# Fitting a nanobody to a carrier domain

A surface that mixes hydrocarbon with charge poses a double problem. A binder has to cover the oily side chains closely enough to displace water, while giving any polar group it buries a new partner. The target here, a carrier domain-containing protein from Gemmatimonadota, presented such a surface, with leucines and isoleucines lying near acidic residues across its helices and a neighboring loop.

Target sequence, possibly one domain of the full protein: MSGAHVVLSRAALLSELLAWLNQRFAPDGPSIRADTPLFASGLLDSLRILELIAWTERAIGREIPDAAIRMDNFATPARIAELFATEDRHALR

Starting nanobody: EVQLVESGGGLVQPGGSLRLSCAASGRTFGINYVGWFRQAPGQEREFVALIRLSSGYADYSDSAKGRFTISRDNAKNTVYLQMNSLKPEDTGVYFCAALDTEYGIQVYWGQGTQVTVSS

The two are predicted to dock like this:
Amino acid sequence: MSGAHVVLSRAALLSELLAWLNQRFAPDGPSIRADTPLFASGLLDSLRILELIAWTERAIGREIPDAAIRMDNFATPARIAELFATEDRHALR
Amino acid sequence: EVQLVESGGGLVQPGGSLRLSCAASGRTFGINYVGWFRQAPGQEREFVALIRLSSGYADYSDSAKGRFTISRDNAKNTVYLQMNSLKPEDTGVYFCAALDTEYGIQVYWGQGTQVTVSS
């Protein structure tokens, strides 16, 4: 397969997101899991929304649609992966 | 490599208005998101507003909706926060933050500008 975008399945996006989150925000604390509430638990303060947006856009290789730039869409790693994964099987084209 | 300078803070009576500016300089071409955050005495910093520079799309905290407007002037590399109908609970240090993704994920912070709403 050649010429394809940077495309991550939901599982691959989630795995990379969890690795990044744990390295950056939980090196010595509780492991962050797919269902961990990122903001509601107090794990991340609201300052980190910009970093989450940026990480997500770099991981998926495109800008997030304006309508999806909302704090509640970034509530858990699973939610982020569900909403923003691009399983681009059109790579056949 | 990006420097952010806030200005426009001050002392204002309840119901008054202030316009904050966040001027960016340096290697700004990787910046597509700018946010305003504030920190009241004894509180953690909290989100106020963000703007996507490419589209002008803006989002606001519940406390800011209807009273504050974030805007941009891309030619001047400047983002503004117009604050109307100010209340004593809006008192705090206001910071702008810019997200740069050119060489990894980096958030740059300004020094902050004090806003005091008091009679």
């Amino acid at each position: 397969m050649s010429g394809a975008h940077v495309v991550l399945s939901r599982a691959a996006l989630l795995s990379e997101l969890l690795a990044w989150l744990n390295q950056r925000f939980a090196p010595d604390g509780p492991s962050i899991r797919a269902d961990t509430p990122l903001f509601a638990s107090g794990l991340l303060d609201s300052l980190r929304i910009l970093e989450l947006i940026a990480w997500t856009e770099r991981a998926i290789g495109r800008e997030i649609p304006d309508a999806a730039i909302r704090m509640d869409n970034f509530a858990t790693p699973a939610r982020i992966a569900e909403l923003f994964a691009t399983e681009d099987r059109h790579a056949l084209r | 490599e990006v420097q952010l300078v806030e200005s426009g803070g001050g002392l204002v009576q309840p119901g008054g208005s202030l316009r904050l500016s966040c001027a960016a300089s340096g290697r700004t071409f990787g910046i597509n998101y700018v946010g305003w955050f504030r920190q009241a005495p004894g509180q953690e910093r909290e989100f106020v507003a963000l703007i996507r520079l490419s589209s002008g799309y803006a989002d606001y905290s519940d406390s800011a909706k209807g009273r504050f407007t974030i805007s941009r002037d891309n030619a001047k590399n400047t983002v503004y926060l117009q604050m109307n109908s100010l209340k004593p609970e809006d008192t705090g240090v206001y910071f702008c933050a810019a997200l740069d993704t050119e060489y990894g994920i980096q958030v740059y912070w300004g020094q902050g500008t004090q806003v005091t709403v008091s009679s």

All structures and outcomes below were computed, and none was confirmed by experiment. Each mutant was made from, and compared with, the best design so far, called the reference. Numbering runs sequentially along each chain and follows no antibody scheme. Residues belong to the binder unless marked as the target's.

## CDR2 and the target's loop

The mutant carrying Arg52→His and Ser54→Gly was predicted to bind worse than the reference, the starting design. In CDR2, the second binding loop, Arg52 had formed salt bridges with target Glu57, Glu63 and Asp66 and a hydrogen bond to the backbone of target Ile64. Ser54 had no consistent partner. The mutant could not be placed reliably. Histidine, shorter and mostly uncharged, probably served this acidic cluster poorly, though glycine may also have loosened the loop.

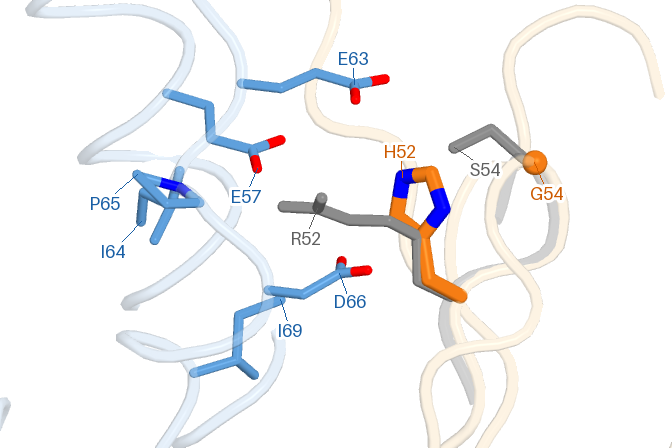
Arg52→His and Ser54→Gly, laid onto the earlier pose near target Glu57, Glu63 and Asp66, with old side chains gray, new ones orange and target residues blue. Throughout, dashed lines are the polar contacts of just the one model drawn; only those that persist from model to model count as bonds in the text.

The predicted effect of Asp59→Tyr on binding was favorable. This CDR2 aspartate had only grazed target Ile69 and Arg70. Tyrosine lay against both, reached target Met71 and hydrogen-bonded to its backbone. A ring tipped with a hydroxyl seemed well suited to a loop offering both nonpolar surface and exposed backbone. This mutant became the reference.

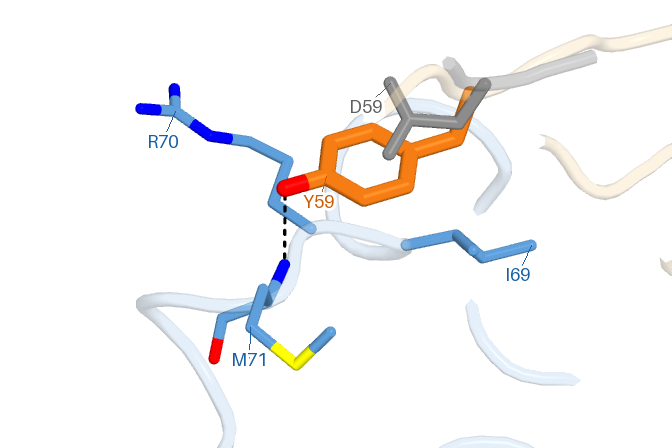
Asp59→Tyr beside target Ile69, Arg70 and Met71.

## The helical face and its border with the loop

Given Leu99→Trp, the binder was expected to bind far worse. Leu99, in CDR3, had rested on target Leu50 and Ala54, and with tryptophan no dependable arrangement of the complex emerged. The large, rigid indole probably did not fit so close to the helix.

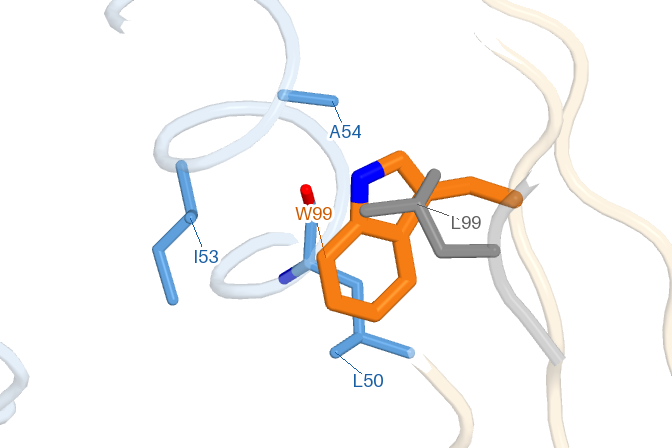
Leu99→Trp beside target Leu50, Ile53 and Ala54.

Owing to Tyr59→Gly and Leu99→Phe, the modelled complex weakened greatly, and its geometry became uncertain. Glycine removed the ring that had covered target Ile69, Arg70 and Met71, while phenylalanine added bulk opposite target Leu50 and Ala54. Lost packing, crowding or both could have been responsible.

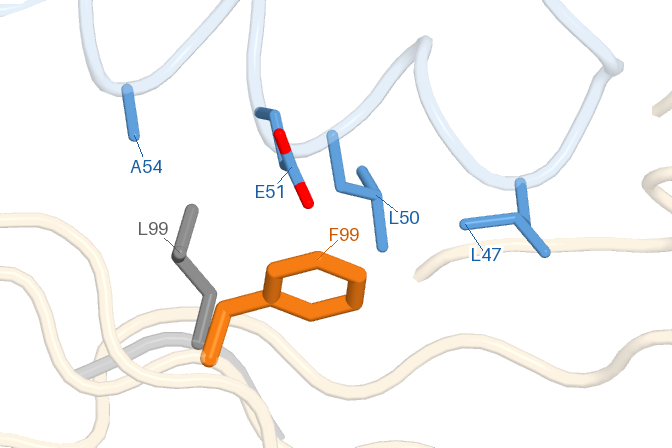
Leu99→Phe beside target Leu47, Leu50, Glu51 and Ala54.

Set against the reference, Tyr33→Arg with Tyr59→Asp gave far worse predicted binding and no trustworthy pose. Tyr33, in CDR1, had covered target Ile53 and Ile69 while hydrogen-bonding to target Glu57. Returning position 59 to aspartate also undid the earlier gain, so the cost of the arginine could not be read separately.

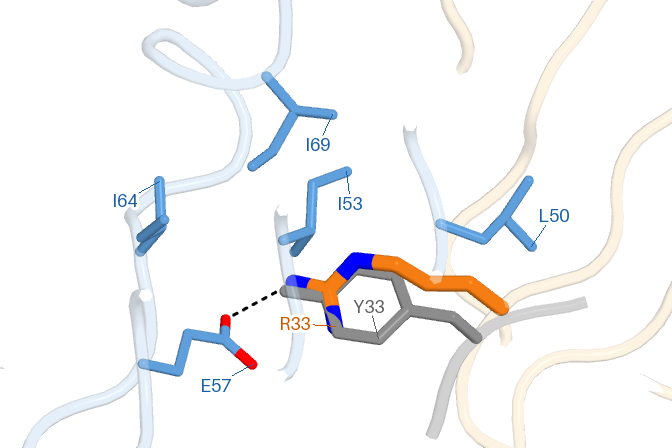
Tyr33→Arg beside target Ile53, Glu57 and Ile69.

The computed effect of Leu50→Gly, Tyr59→Phe and Ile105→Thr was strongly detrimental. The binder's Leu50 had touched target Ile69, and Ile105 in CDR3 had lain against target Glu51, Ala54, Trp55 and Arg58. Both positions lost hydrocarbon, and phenylalanine lacked the hydroxyl for bonding to the backbone of target Met71. With no reliable structure for the mutant, these losses could not be weighed individually.

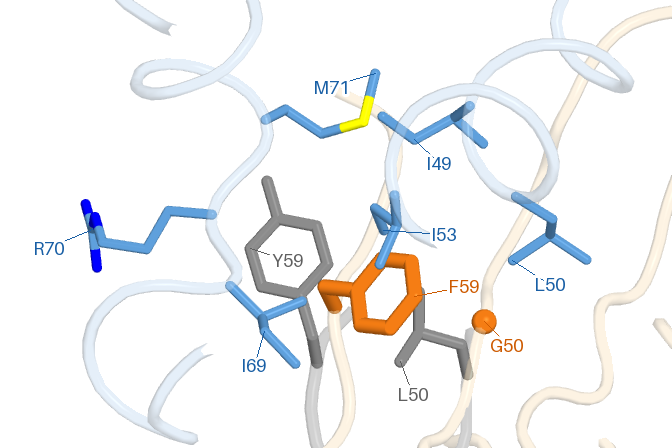
Tyr59→Phe and Leu50→Gly beside target Ile49, Ile69, Arg70 and Met71.

With Leu50→Met and Leu99→Phe, the binder was expected to hold the target far less well. Both changes kept the nonpolar character of the leucines, which had met target Ile69 and the helix respectively, yet the mutant found no convincing placement. Shape apparently mattered too. An aromatic residue at position 99 was again a suspect, although methionine may have contributed.

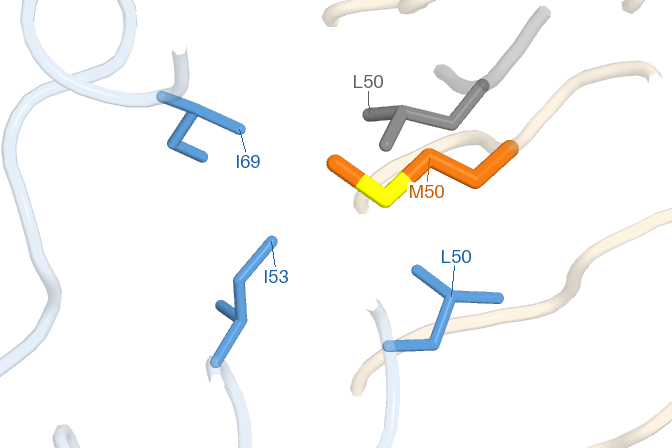
Binder Leu50→Met beside target Leu50, Ile53 and Ile69.

Owing to Tyr33→Arg alone, the predicted complex became much weaker and lost its defined pose. Arginine might in principle have paired with target Glu57, but tyrosine had both bonded to that carboxylate and covered target Ile53 and Ile69. A charged group was probably a poor substitute for a ring among those isoleucines.

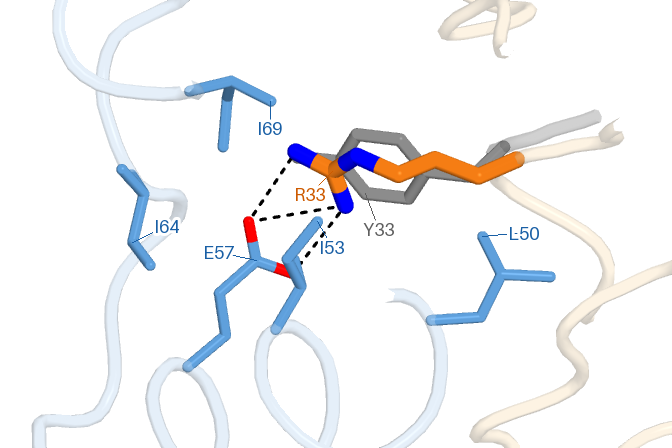
Tyr33→Arg among target Leu50, Ile53, Glu57, Ile64 and Ile69.

## Polar contacts in CDR2 and CDR3

The mutant combining Tyr57→Thr, Leu99→Asn and Glu102→Arg was predicted to bind better than the reference. Thr57 kept the packing against target Asp66 and Ile69, and hydrogen-bonded to that aspartate where tyrosine had bonded to its backbone. Asn99 stayed against target Ala54 and added a hydrogen bond to the backbone of target Leu50, suggesting that a compact polar residue could fit there. Arg102 only brushed target Arg58, where glutamate had made no steady contact.

Elsewhere, Phe47 and Leu50 gained contact with target Ile49, and Arg52 with target Ile69, while Ile105 lost its contact with target Arg58. No single change could be credited, and all three passed into the new reference.

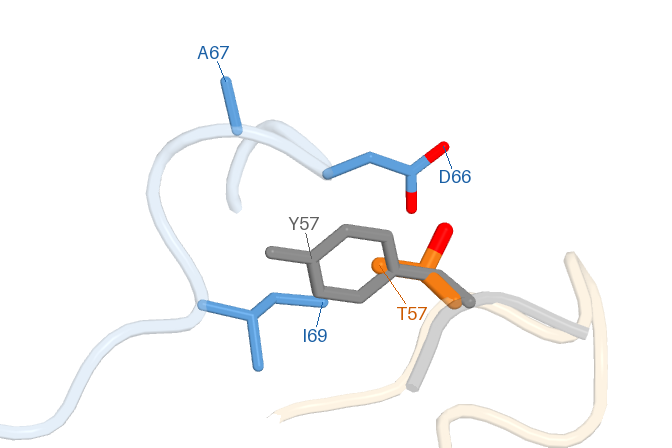
Tyr57→Thr beside target Asp66, Ala67 and Ile69.

The effect of Thr101→Val on predicted binding was severely detrimental. Thr101, in CDR3, had touched target Ala54 and made a backbone hydrogen bond to target Arg58. Valine kept the packing but lost the bond, and CDR2 contacts with target Ile49 and Ile69 also fell away. Because valine is nearly threonine's shape, with a methyl in place of the hydroxyl, that hydroxyl may have helped hold the loop in position.

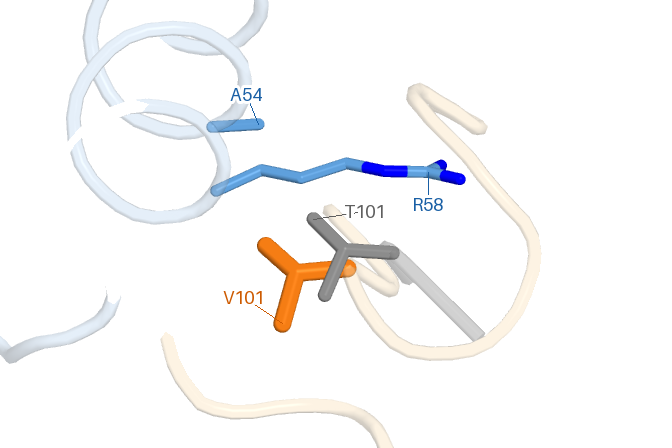
Thr101→Val beside target Ala54 and Arg58.

## The acidic cluster and the residues around it

Given Tyr33→Arg and Tyr59→Asp, this newer reference was expected to bind far worse. Tyr33 had been meeting target Ile53 and Glu57, and Tyr59 the target loop from Ile69 to Met71. As before, replacing both rings with charges left no credible pose, so the intervening changes had not made the pair dispensable.

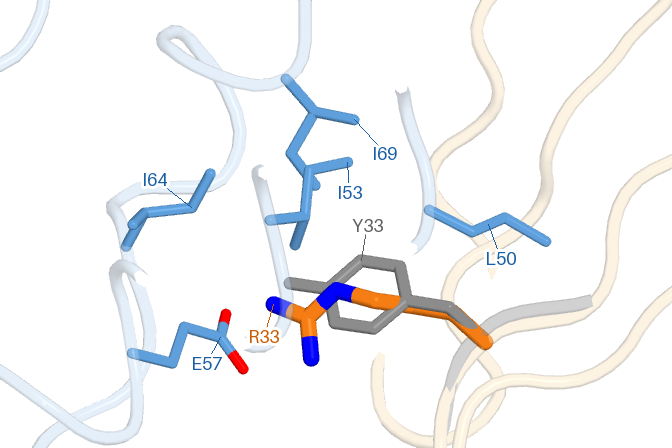
Tyr33→Arg, laid onto the earlier pose near target Ile53, Glu57 and Ile69.

With Arg52→Tyr and Thr101→Leu, the modelled complex weakened sharply and could not be positioned with confidence. Tyrosine could not replace the salt bridges to target Glu57, Glu63 and Asp66, and leucine put a larger, nonpolar group by target Ala54 and Arg58. Either change might have sufficed.

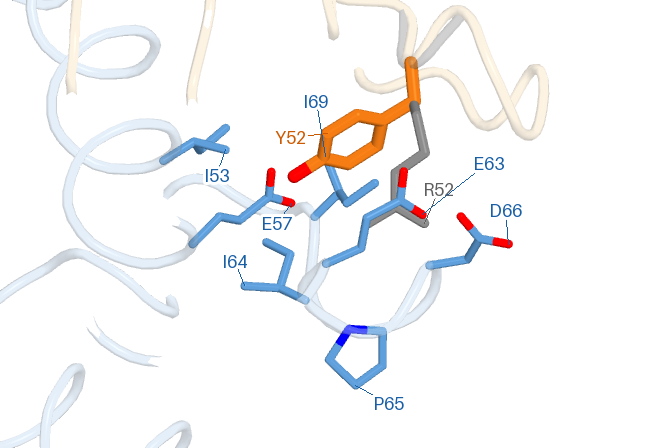
Arg52→Tyr, laid onto the earlier pose near target Glu57, Glu63 and Asp66.

Relative to the reference, Ser54→Arg, Tyr59→Lys and Thr101→Ile together gave far poorer predicted binding, with no settled geometry. Ser54 had by now been hydrogen-bonding to target Glu63. Arginine offered a complementary charge there, but in a much longer side chain. Any benefit was evidently outweighed in a mutant that also gave up the ring against target Met71 and the threonine near target Arg58.

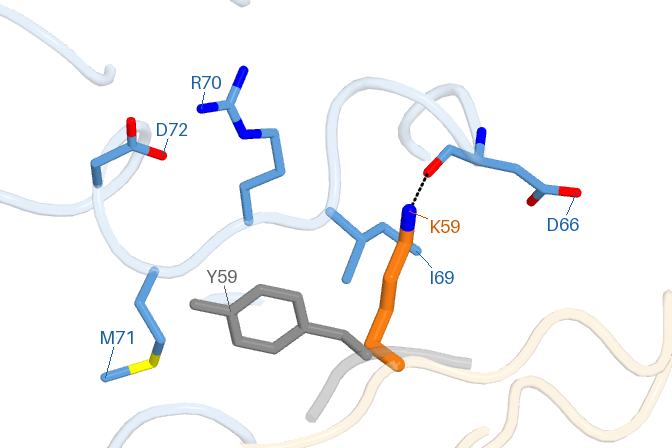
Tyr59→Lys beside target Ile69, Arg70, Met71 and Asp72.

The predicted effect of Leu50→Phe with Ser55→Tyr was very unfavorable. The binder's Leu50 had packed against target Ile49 and Ile69, and Ser55 had hydrogen-bonded to target Asp66. The added rings may have crowded CDR2 off the target, though the mutant's pose was too uncertain to show this.

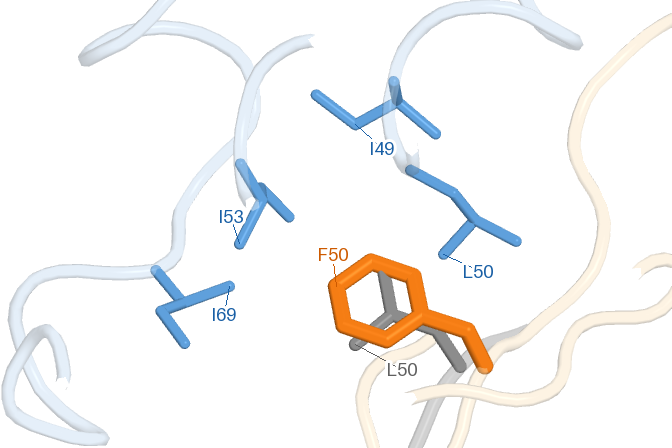
Binder Leu50→Phe beside target Ile49, Leu50, Ile53 and Ile69.

Carrying Arg52→Lys, Thr57→Tyr and Tyr59→Asp, the binder was expected to bind much more weakly. Lysine kept the salt bridges to target Glu63 and Asp66 but not to target Glu57. Tyr57 packed against target Asp66 without threonine's hydrogen bond, and Asp59 retained only target Arg70, giving up target Ile69 and Met71. Leu50 also parted from target Ile49. The losses were spread across CDR2 and could not be assigned to one change.

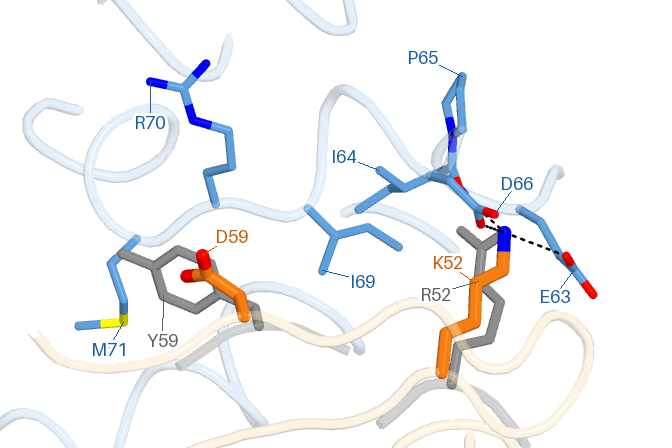
Arg52→Lys and Tyr59→Asp beside target Glu63, Asp66, Ile69, Arg70 and Met71.

Owing to Tyr33→Ile and Tyr59→Glu, the computed complex weakened greatly. Isoleucine still touched target Ile53 but could not hydrogen-bond to target Glu57. Glutamate kept the contact with target Arg70 and the bond to the backbone of target Met71, yet lost the ring's wider packing. Hydrogen bonds from Asn32 and Ser54 to target Glu63 also disappeared. Each replacement preserved only part of what a tyrosine had done, which suggested value in combining ring and hydroxyl.

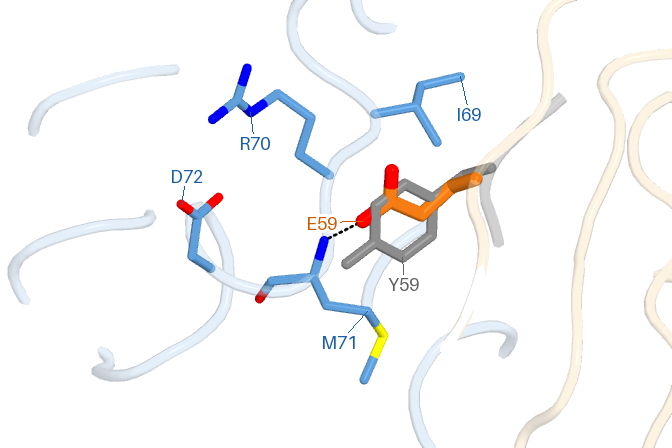
Tyr59→Glu beside target Ile69, Arg70, Met71 and Asp72.

The mutant with Tyr33→His, Ser55→Arg and Tyr59→Val fell far below the reference in predicted binding and had no reliable placement. Histidine offered less reach toward target Ile53 and Glu57, and valine had no hydroxyl for the backbone of target Met71. Arginine, replacing the serine bonded to target Asp66, did not compensate and may have added crowding.

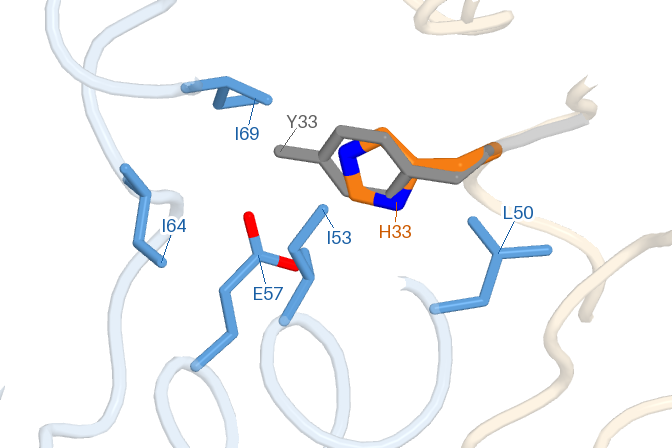
Tyr33→His beside target Ile53, Glu57 and Ile69.

## From the acidic cluster along the helix

The effect of Arg52→Lys and Asp100→Ser on binding was computed to be favorable. Lysine again lacked the salt bridge to target Glu57 but kept those to target Glu63 and Asp66, along with the bond to the backbone of target Ile64. Ser100 made only glancing contact with target Ala54, where aspartate had had no steady partner.

Nearby, CDR3 gained packing, with Asn99 meeting target Leu50, Thr101 target Arg58 and Val107 target Glu51. Asn32 lost its bond to target Glu63, and Thr57 its contact with target Ile69. Removing the aspartate's charge may have let CDR3 settle against the helix, but neither change was tested alone. Both entered the reference.

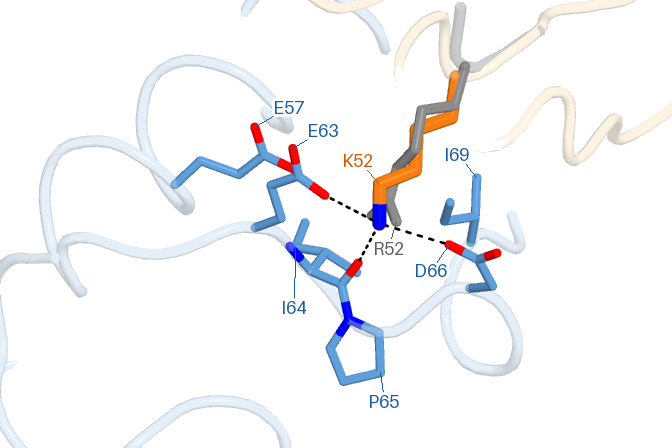
Arg52→Lys beside target Glu57, Glu63, Ile64 and Asp66.

Given Ile105→Ala, the binder was expected to bind far worse. Isoleucine had nestled against target Trp20, Ala54, Trp55 and Arg58, whereas alanine only skimmed that patch. Farther away, Phe37 and Leu50 lost contact with target Ile49, and Lys52 with target Ile69, although the binder's Leu50 picked up target Leu50. The larger side chain probably anchored CDR3 and helped orient the whole nanobody.

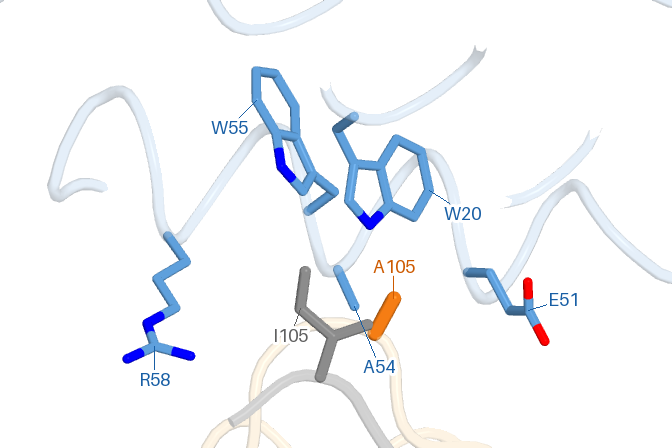
Ile105→Ala beside target Trp20, Ala54, Trp55 and Arg58.

## The whole interface

The best design overall carried Arg52→Lys, Tyr57→Thr, Asp59→Tyr, Leu99→Asn, Asp100→Ser and Glu102→Arg. It was predicted to bind far better than the starting nanobody, and its interface was modelled with confidence.

Final sequence: EVQLVESGGGLVQPGGSLRLSCAASGRTFGINYVGWFRQAPGQEREFVALIKLSSGTAYYSDSAKGRFTISRDNAKNTVYLQMNSLKPEDTGVYFCAANSTRYGIQVYWGQGTQVTVSS

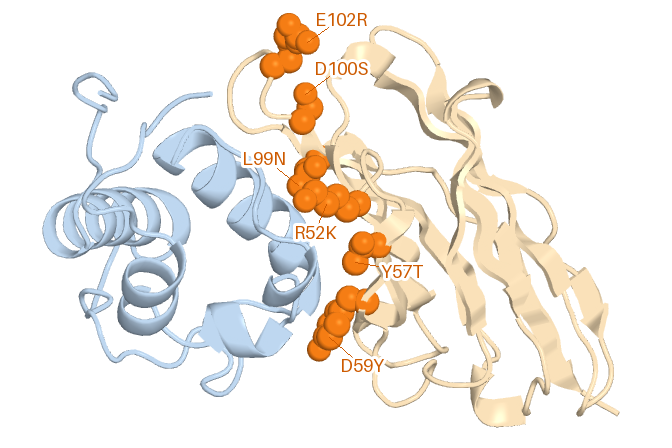
The final complex, with the target pale blue, the binder pale orange and side chains that differ from the start as orange spheres.

Along the target's loop, the predictions favored a long, positive side chain at binder position 52, either lysine or arginine, facing target Glu63 and Asp66. Small hydroxyl-bearing residues at 54, 55 and 57 bonded to the same acids. Tyrosine was favored at 33 and 59, where it could both cover nonpolar surface and make a hydrogen bond.

Along the helical face, they favored a compact residue such as asparagine at 99, threonine at 101 and a substantial hydrophobic side chain such as isoleucine at 105. The binder's Leu50 met target Ile49, while framework Phe37, Arg45 and Trp109, which were never varied, covered target Leu47.

The clearest things to avoid, each seen in isolation, were arginine at 33, tryptophan at 99, valine at 101 and alanine at 105. Combined changes also argued, less directly, against removing the charge at 52, replacing the tyrosine at 59 or enlarging 50, 54 and 55. Although the site was acidic, the predictions favored well-placed charge and closely fitting side chains over simply adding positive residues.